# Editing a nanobody against an ABM domain-containing protein

The target is an ABM domain-containing protein, possibly a single domain of it.

Target sequence: MMAAPAAITVVARWQALPGRTADVLVLAAALRRQSLAEPGCLGYEVFREVDDPATILLLERYRDPVAVEAHRASPHYRELLVERILPLLAQRQVELLRA

Starting nanobody, numbered sequentially rather than by an antibody scheme: QVQLVETGGGLVQPGGSLRLSCAASGFTGNTLLTGWARQVPGKGLEWVSYILESGTIIYQSSVKGRFTISRDNAKSTVYLQMNSLKPEDTAVYYCARLVLFPLSPYSESVINYWGQGTQVTVSS

Modelled complex:
């Protein structure tokens, strides 16, 4: 038996600007739908922090580092994340974890 | 320490013009975008115009054709020329700068820095 390739898990924490969480979530839903269509995207989950409505956590899984690079180079990453979501955030933190 | 200092706000009649300036100092990270947002009464904070790292300029549809963003890199200053001002442009205008900090190959942080704001009031 061959071992499966190690997946890459991306954990992102977004803090939305005051009053902008709902707008960020609409855009995040669109970004999630397009990300799940990528051949290398294995999962894309978006969560709200239970006690802080401005805090959003993302759990993304990709087949390998090349798939992460393809995600970051995609039109939907540029058009939704870079151009529309990031301006609505106070902060963003991203960690990449290997399986 | 980082600073963003806005100037140029004030009271102006409908149809008038103002030019806002934002002087930046102390920044060491990679700037992803810089520009202007506003706090309109009864609404959340909304972007007016910004310049992306690529040089691409984005305008909110309600100000396109009336407002012009520009920058002078030698002075680390961003400008917003506001023409044909309307009462609905009344807001506190904030200079903002999104900065990327590449902490490691596996970690990064983005922080949105804001100035103190300058009031623009468009009224007869």
């Amino acid at each position: 038996m061959m071992a499966a390739p190690a997946a890459i898990t991306v954990v992102a924490r977004w803090q939305a600007l005051p009053g902008r969480t709902a707008d960020v979530l609409v855009l995040a839903a669109a970004l999630r739908r397009q990300s799940l269509a990528e051949p290398g995207c294995l999962g894309y989950e978006v969560f709200r922090e239970v006690d802080d409505p401005a805090t959003i956590l993302l759990l993304e899984r990709y087949r390998d580092p090349v798939a992460v690079e393809a995600h970051r180079a995609s039109p939907h990453y540029r058009e939704l994340l870079v151009e529309r979501i990031l301006p609505l955030l106070a902060q963003r933190q991203v960690e990449l974890l290997r399986a | 320490q980082v600073q963003l200092v806005e100037t140029g706000g004030g009271l102006v009649q409908p149809g008038g013009s103002l030019r806002l300036s934002c002087a930046a100092s102390g920044f060491t990270g990679n700037t992803l975008l810089t520009g202007w947002a506003r706090q309109v009464p009864g609404k959340g904070l909304e972007w007016v115009s910004y310049i992306l790292e690529s040089g691409t300029i984005i305008y909110q549809s309600s100000v396109k054709g009336r407002f012009t963003i520009s920058r002078d890199n030698a002075k680390s200053t961003v400008y917003l020329q506001m023409n044909s001002l309307k009462p609905e442009d009344t807001a506190v205008y904030y200079c903002a700068r999104l900065v990327l900090f590449p902490l490691s190959p596996y970690s990064e942080s983005v922080i949105n820095y804001w100035g103190q704001g300058t009031q623009v009031t468009v009224s007869s």

All structures and binding outcomes here are a model's predictions, not measurements.

## 1. L52→F/Y106→H/S109→P

In the binder, CDR2's L52 rests against target E83. In CDR3, Y106 pairs with the backbone of target L96 and both touches and hydrogen-bonds to target R98, while S109 grazes target R92 and Q93. What happens with L52→F/Y106→H/S109→P?

Predicted binding is far weaker, and the binder cannot be placed reliably. Proline may distort the stretch of CDR3 that pairs with the target's strand, but no single edit can be blamed.

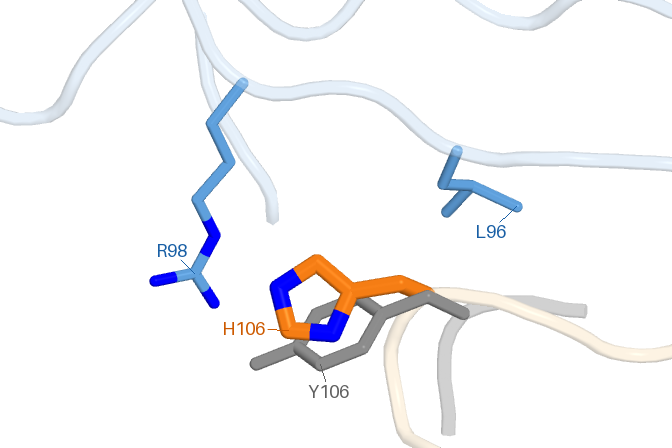
Y106→H beside target L96 and R98, with the old side chain gray, the new one orange and target residues blue. These views use one predicted model apiece and draw its polar contacts as dashes; the text goes by what most predictions agree on, which may be fewer bonds.

## 2. L98→W

Binder L98, in CDR3, sits against target L86. How does L98→W fare?

It greatly underperforms in silico, with no dependable binding geometry. The space beside target L86 is probably too small for an indole ring.

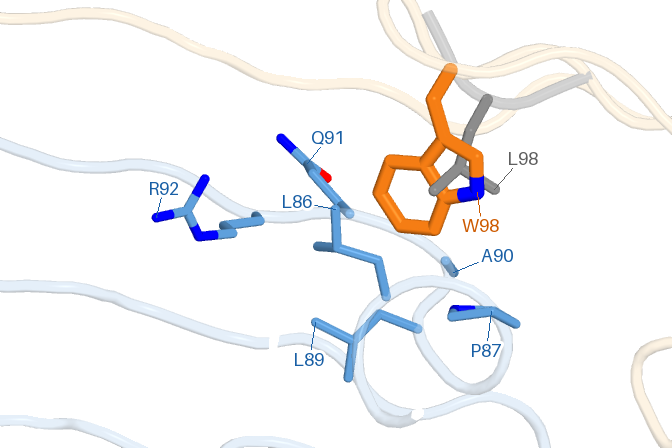
L98→W with target L86, P87 and L89 through R92.

## 3. S107→E

In the binder's CDR3, S107 only brushes target V94 and E95. What does S107→E do?

Predicted affinity is about the same, and the parent stays. The glutamate lies near the like-charged target E95, and binder Y106 loses its hydrogen bond to target R98. Neither seems to cost much.

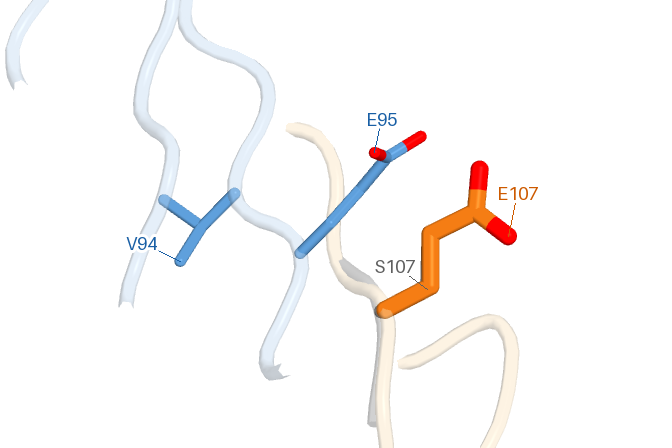
S107→E beside target V94 and E95.

## 4. L32→Y/Y50→M/S107→I

Binder L32, in CDR1, grazes target L86, as binder S107 does target V94 and E95. CDR2's Y50 hydrogen-bonds to the backbone of target E83 and lies against target P87. What follows from L32→Y/Y50→M/S107→I?

The modelled interface deteriorates sharply, leaving no trustworthy arrangement. Methionine lacks tyrosine's ring and hydroxyl, a plausible cause, though the other edits may contribute.

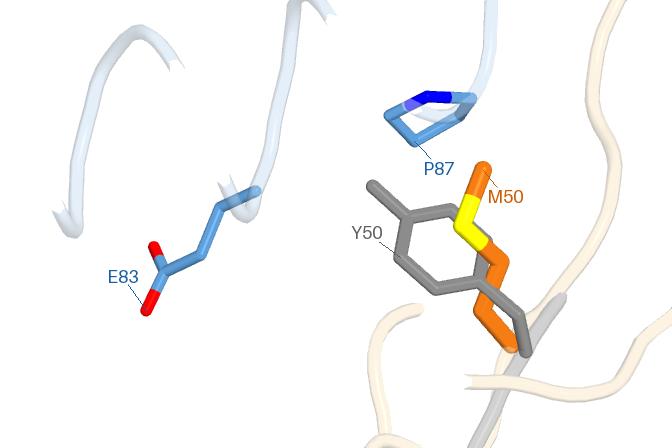
Y50→M laid onto the parent's pose, with target E83 and P87.

## 5. S109→T

CDR3's S109 makes only glancing contact with target R92 and Q93. What comes of adding a methyl group through S109→T?

Predicted binding is stronger, and this variant becomes the parent. T109 only skims target Q91, R92 and Q93, and binder Y106 loses its hydrogen bond to target R98, so the contacts do not explain the gain. Threonine's preference for extended backbones may steady CDR3.

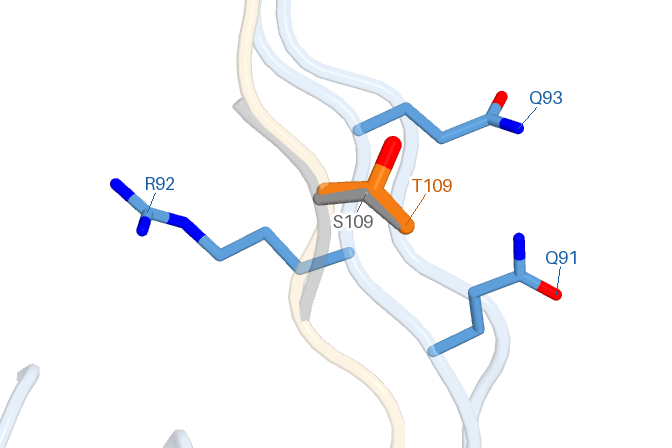
S109→T alongside target Q91, R92 and Q93.

## 6. L33→R

Binder L33, in CDR1, leans on target P87. How does the interface respond to L33→R?

Predicted affinity is much lower, and the binder's placement becomes uncertain. A long, charged side chain is probably a poor partner for the nonpolar proline ring.

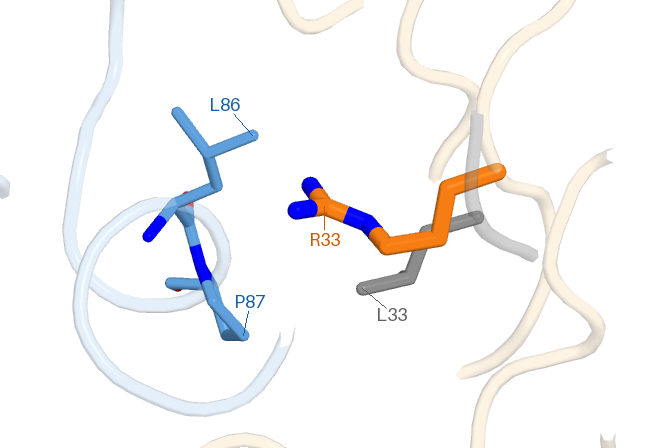
L33→R near target L86 and P87.

## 7. L52→D

CDR2's L52 lies against target E83. What is the effect of L52→D?

The edit is expected to reduce affinity. The aspartate forms a salt bridge with target R78 but also sits near the negative E83. Repulsion and lost leucine packing likely outweigh the new bridge.

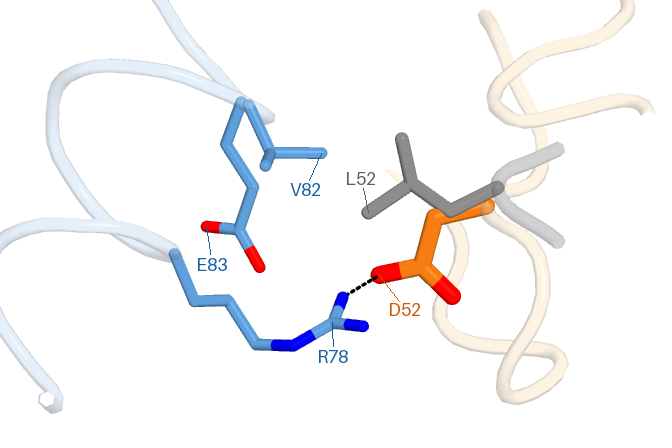
L52→D with target R78, V82 and E83.

## 8. L33→W

The parent still has L33 against target P87. What if it becomes aromatic, through L33→W?

Predicted binding is far weaker, with no reliable docked arrangement. Since arginine also fares badly, this position appears to need a side chain near leucine's size and shape.

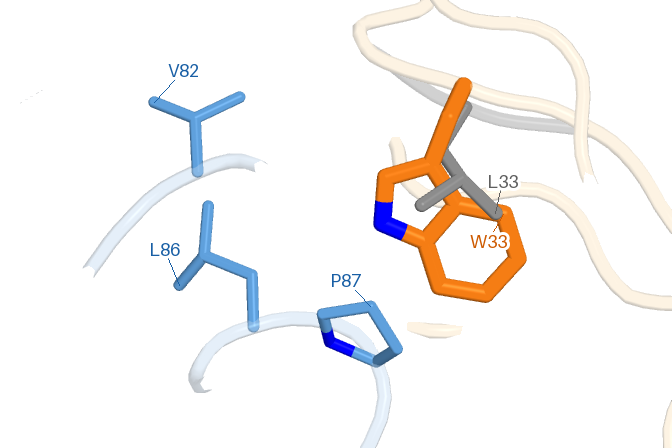
L33→W near target V82, L86 and P87.

## 9. N112→W

Late in CDR3, binder N112 hydrogen-bonds to the backbone of target L89. It also rests on target A90 and pairs with its backbone. Where does N112→W lead?

The variant underperforms in silico by a wide margin, and its contacts cannot be read with confidence. The large ring may keep the two backbones apart.

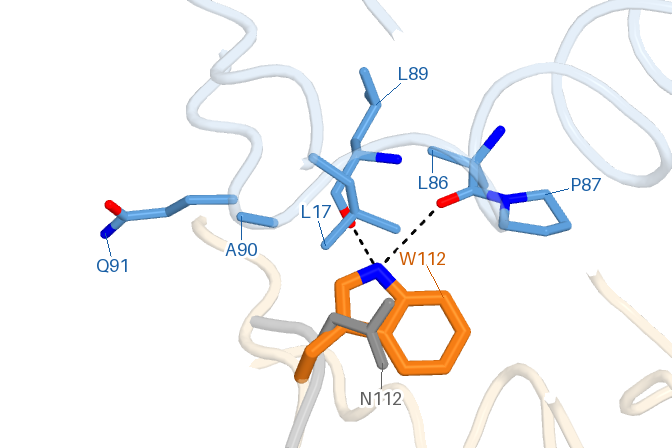
N112→W among target L17, P87, L89 and A90.

## 10. T109→W/V110→E/I111→H

In CDR3, V110 pairs with the backbone of target R92. Its neighbor T109 grazes target Q91 through Q93, and I111 grazes target A90 and Q91. What does T109→W/V110→E/I111→H bring?

Predicted affinity is far lower, despite new contacts. W109 meets target Q93, E110 packs and forms a salt bridge with target R92, H111 hydrogen-bonds to target Q91, and binder L52 reaches target V82. Binder E108, however, loses its salt bridge to R92. Replacing three β-branched residues at once may undermine the strand-like shape of CDR3.

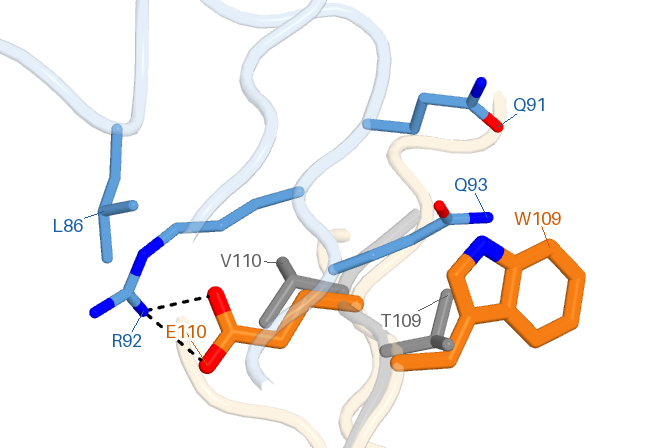
V110→E and T109→W with target L86, Q91, R92 and Q93.

## 11. N112→A

Binder N112 still touches target A90 and hydrogen-bonds to the backbones of target L89 and A90. What happens when N112→A shortens it?

The modelled interface improves, and the edit is carried forward. A112 gives up the bond to L89 but keeps the backbone pairing and packing with A90, while binder V110 gains packing against target R92. Given the tryptophan result, a small residue here probably lets the strands settle together.

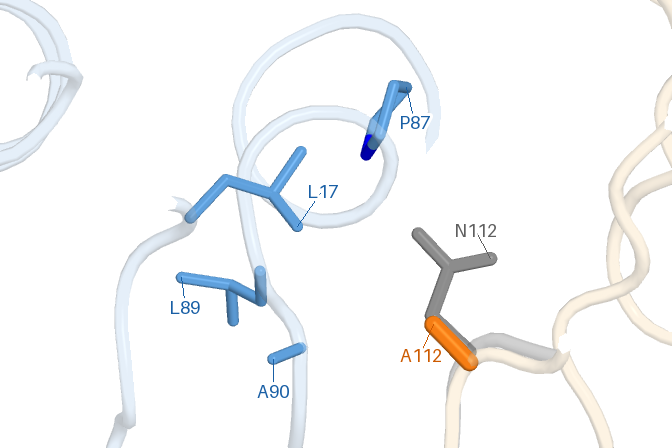
N112→A among target L17, P87, L89 and A90.

## 12. E108→Y

CDR3's E108 forms a salt bridge with target R92, and it both lies against target V94 and pairs with its backbone. How does E108→Y compare?

Predicted binding is essentially unchanged, so the parent remains. Y108 keeps both V94 contacts without the salt bridge. Binder S107 now rests on target E95, and binder T109 hydrogen-bonds to target Q91, gains that may offset the loss.

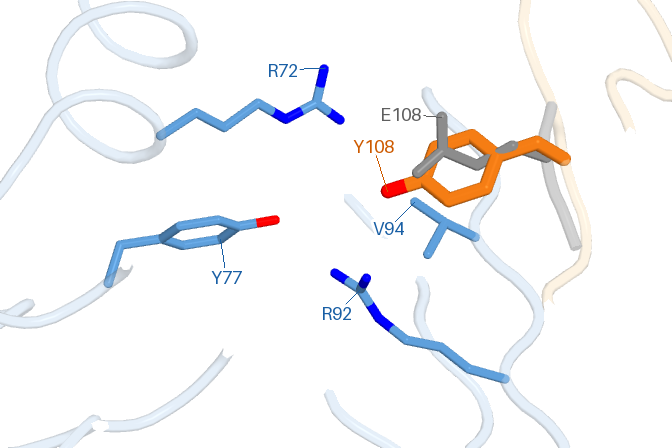
E108→Y with target R72, Y77, R92 and V94.

## 13. T56→K/L98→I/E108→Y

Binder T56, in CDR2, has no consistent target contact. Binder L98 touches target L86, and binder E108 engages target R92 and V94. What results from T56→K/L98→I/E108→Y?

The combination outperforms in silico and becomes the parent. K56 lies along target E83 and forms a salt bridge with it, I98 stays against L86, and Y108 hydrogen-bonds to R92 while holding its V94 contacts. Binder L32, I58 and S107 gain packing on target L86, E83 and E95, respectively.

Because E108→Y alone makes little difference, the gain probably involves the other edits. Charge pairing with E83 is a plausible source, but it cannot be separated from the reshaped contact at L86.

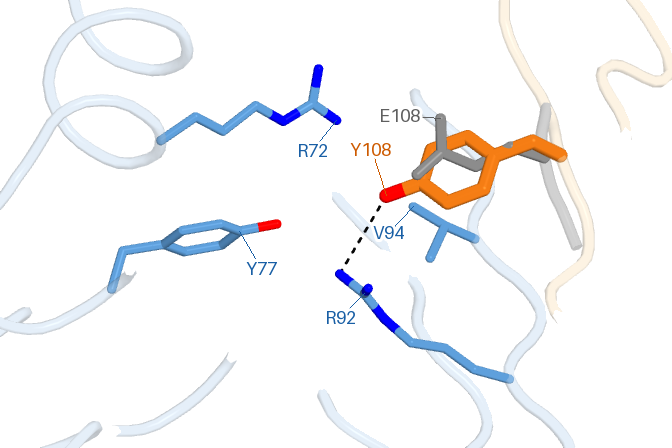
E108→Y beside target R72, Y77, R92 and V94.

## 14. V110→E

Binder V110 pairs with the backbone of target R92 and packs against that residue. What does V110→E do on its own?

Predicted affinity holds about level, and the edit is not kept. E110 retains both contacts and adds a salt bridge to R92. Binder Y108 gains a hydrogen bond to target R72, and binder I111 settles against target Q91. The cost of desolvating glutamate may cancel these gains. The result also suggests that this edit alone does not account for round 10.

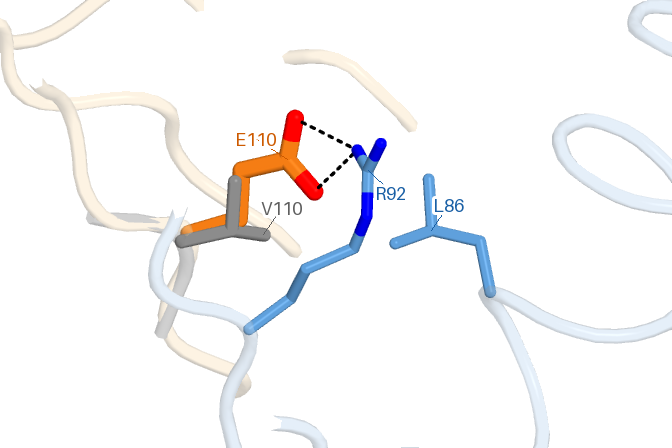
V110→E near target L86 and R92.

## 15. I111→W

CDR3's I111 only skims target A90 and Q91. How does the design take I111→W?

The edit is expected to reduce affinity greatly. W111 presses against Q91, but the binder shifts on the target and its L32 loses contact with target L86. Accommodating the ring seems to disturb the wider fit.

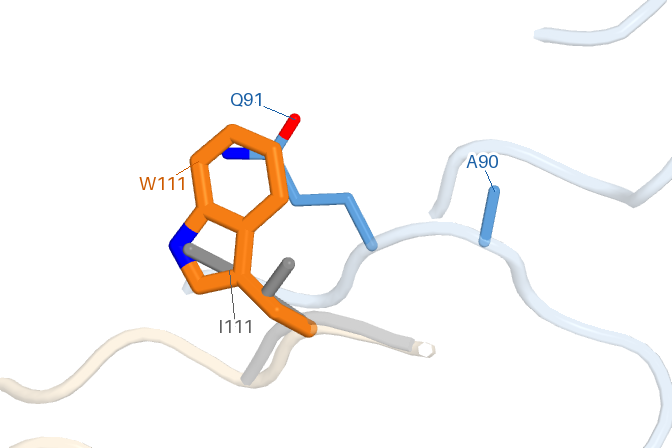
I111→W beside target A90 and Q91.

## 16. S107→N

In the current parent, S107 sits against target E95. What changes with S107→N?

Predicted binding is weaker. N107 hydrogen-bonds to the backbone of target L96, while binder Y106 loses its own backbone bond to L96 and packs against it instead. The asparagine amide may compete with the strand pairing, which glutamate leaves intact in round 3.

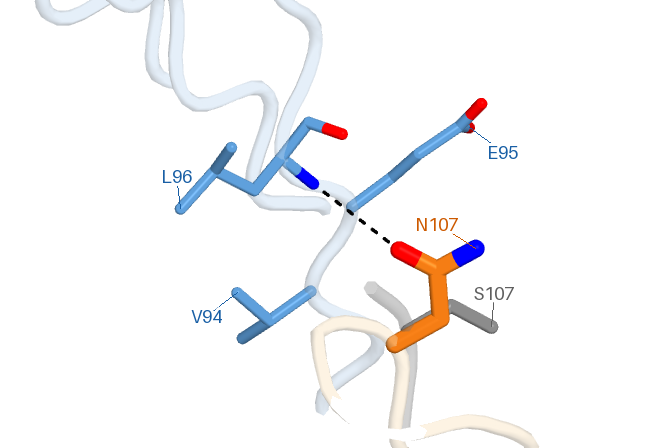
S107→N alongside target V94, E95 and L96.

## 17. Y106→L/Y108→E/I111→R

Binder Y106 and Y108 pair with the backbones of target L96 and V94, respectively. Y108 also rests on V94 and hydrogen-bonds to target R92, while binder I111 brushes target A90 and Q91. How does Y106→L/Y108→E/I111→R perform?

The modelled interface deteriorates. Both backbone pairings survive, L106 packs against L96, and E108 regains its salt bridge to R92. R111 merely grazes A90, and binder L32 loses its packing on target L86. That loss echoes round 15 and may implicate position 111, though the edits are not separated.

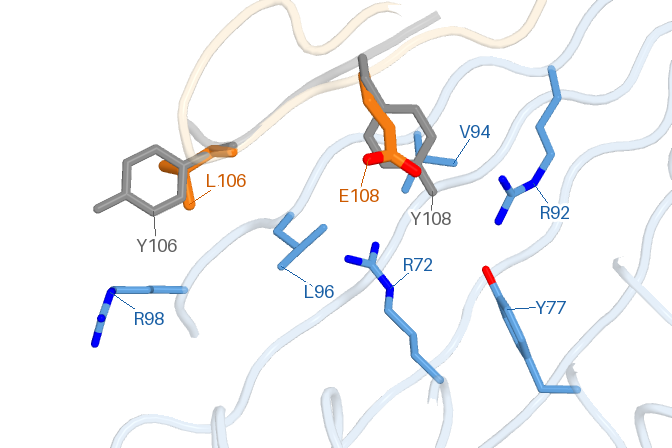
Y108→E and Y106→L with target residues including R92, V94, L96 and R98.

## Which design comes out ahead?

The round 13 design is the overall best, with far stronger predicted binding than the start and a confidently modelled interface. It carries T56→K/L98→I/E108→Y/S109→T/N112→A.

Final sequence: QVQLVETGGGLVQPGGSLRLSCAASGFTGNTLLTGWARQVPGKGLEWVSYILESGKIIYQSSVKGRFTISRDNAKSTVYLQMNSLKPEDTAVYYCARIVLFPLSPYSYTVIAYWGQGTQVTVSS

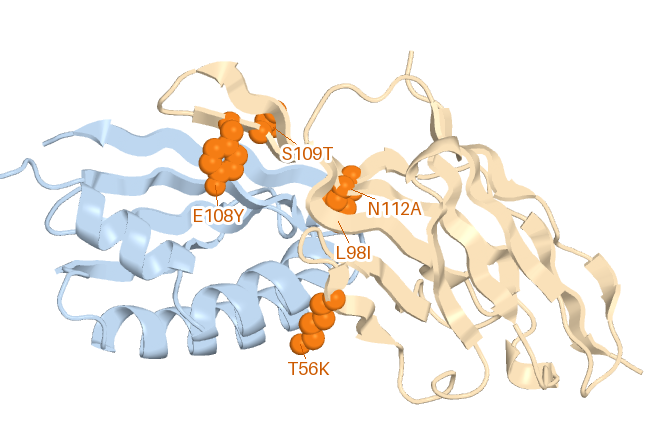
The whole final complex, with the target pale blue, the binder pale orange and side chains that differ from the start as orange spheres.

## What does this target want from a binder?

The predictions favor a CDR3 that runs along the target's strand, with binder positions 106, 108, 110 and 112 pairing through the backbone with target L96, V94, R92 and A90. They prefer threonine at binder 109 and a small alanine at 112. Position 108 accepts tyrosine or glutamate, and 110 accepts valine or glutamate, so a salt bridge to target R92 brings no clear advantage.

On the target's helical patch, they favor medium-sized aliphatic residues at binder 32, 33 and 98 against target L86 and P87. The best design also keeps binder W47 and Y50, aromatics that pack against P87 and hydrogen-bond to the target backbone, and W114 against target L17. Binder L52, I58 and K56 surround target E83 with nonpolar packing and a positive charge, although the lysine is never tested alone.

The predictions argue against tryptophan at binder 33, 98, 111 or 112, arginine at 33, aspartate at 52 and asparagine at 107. An added contact appears to be worth little if it disturbs the backbone pairing or the fit around target L86 and P87.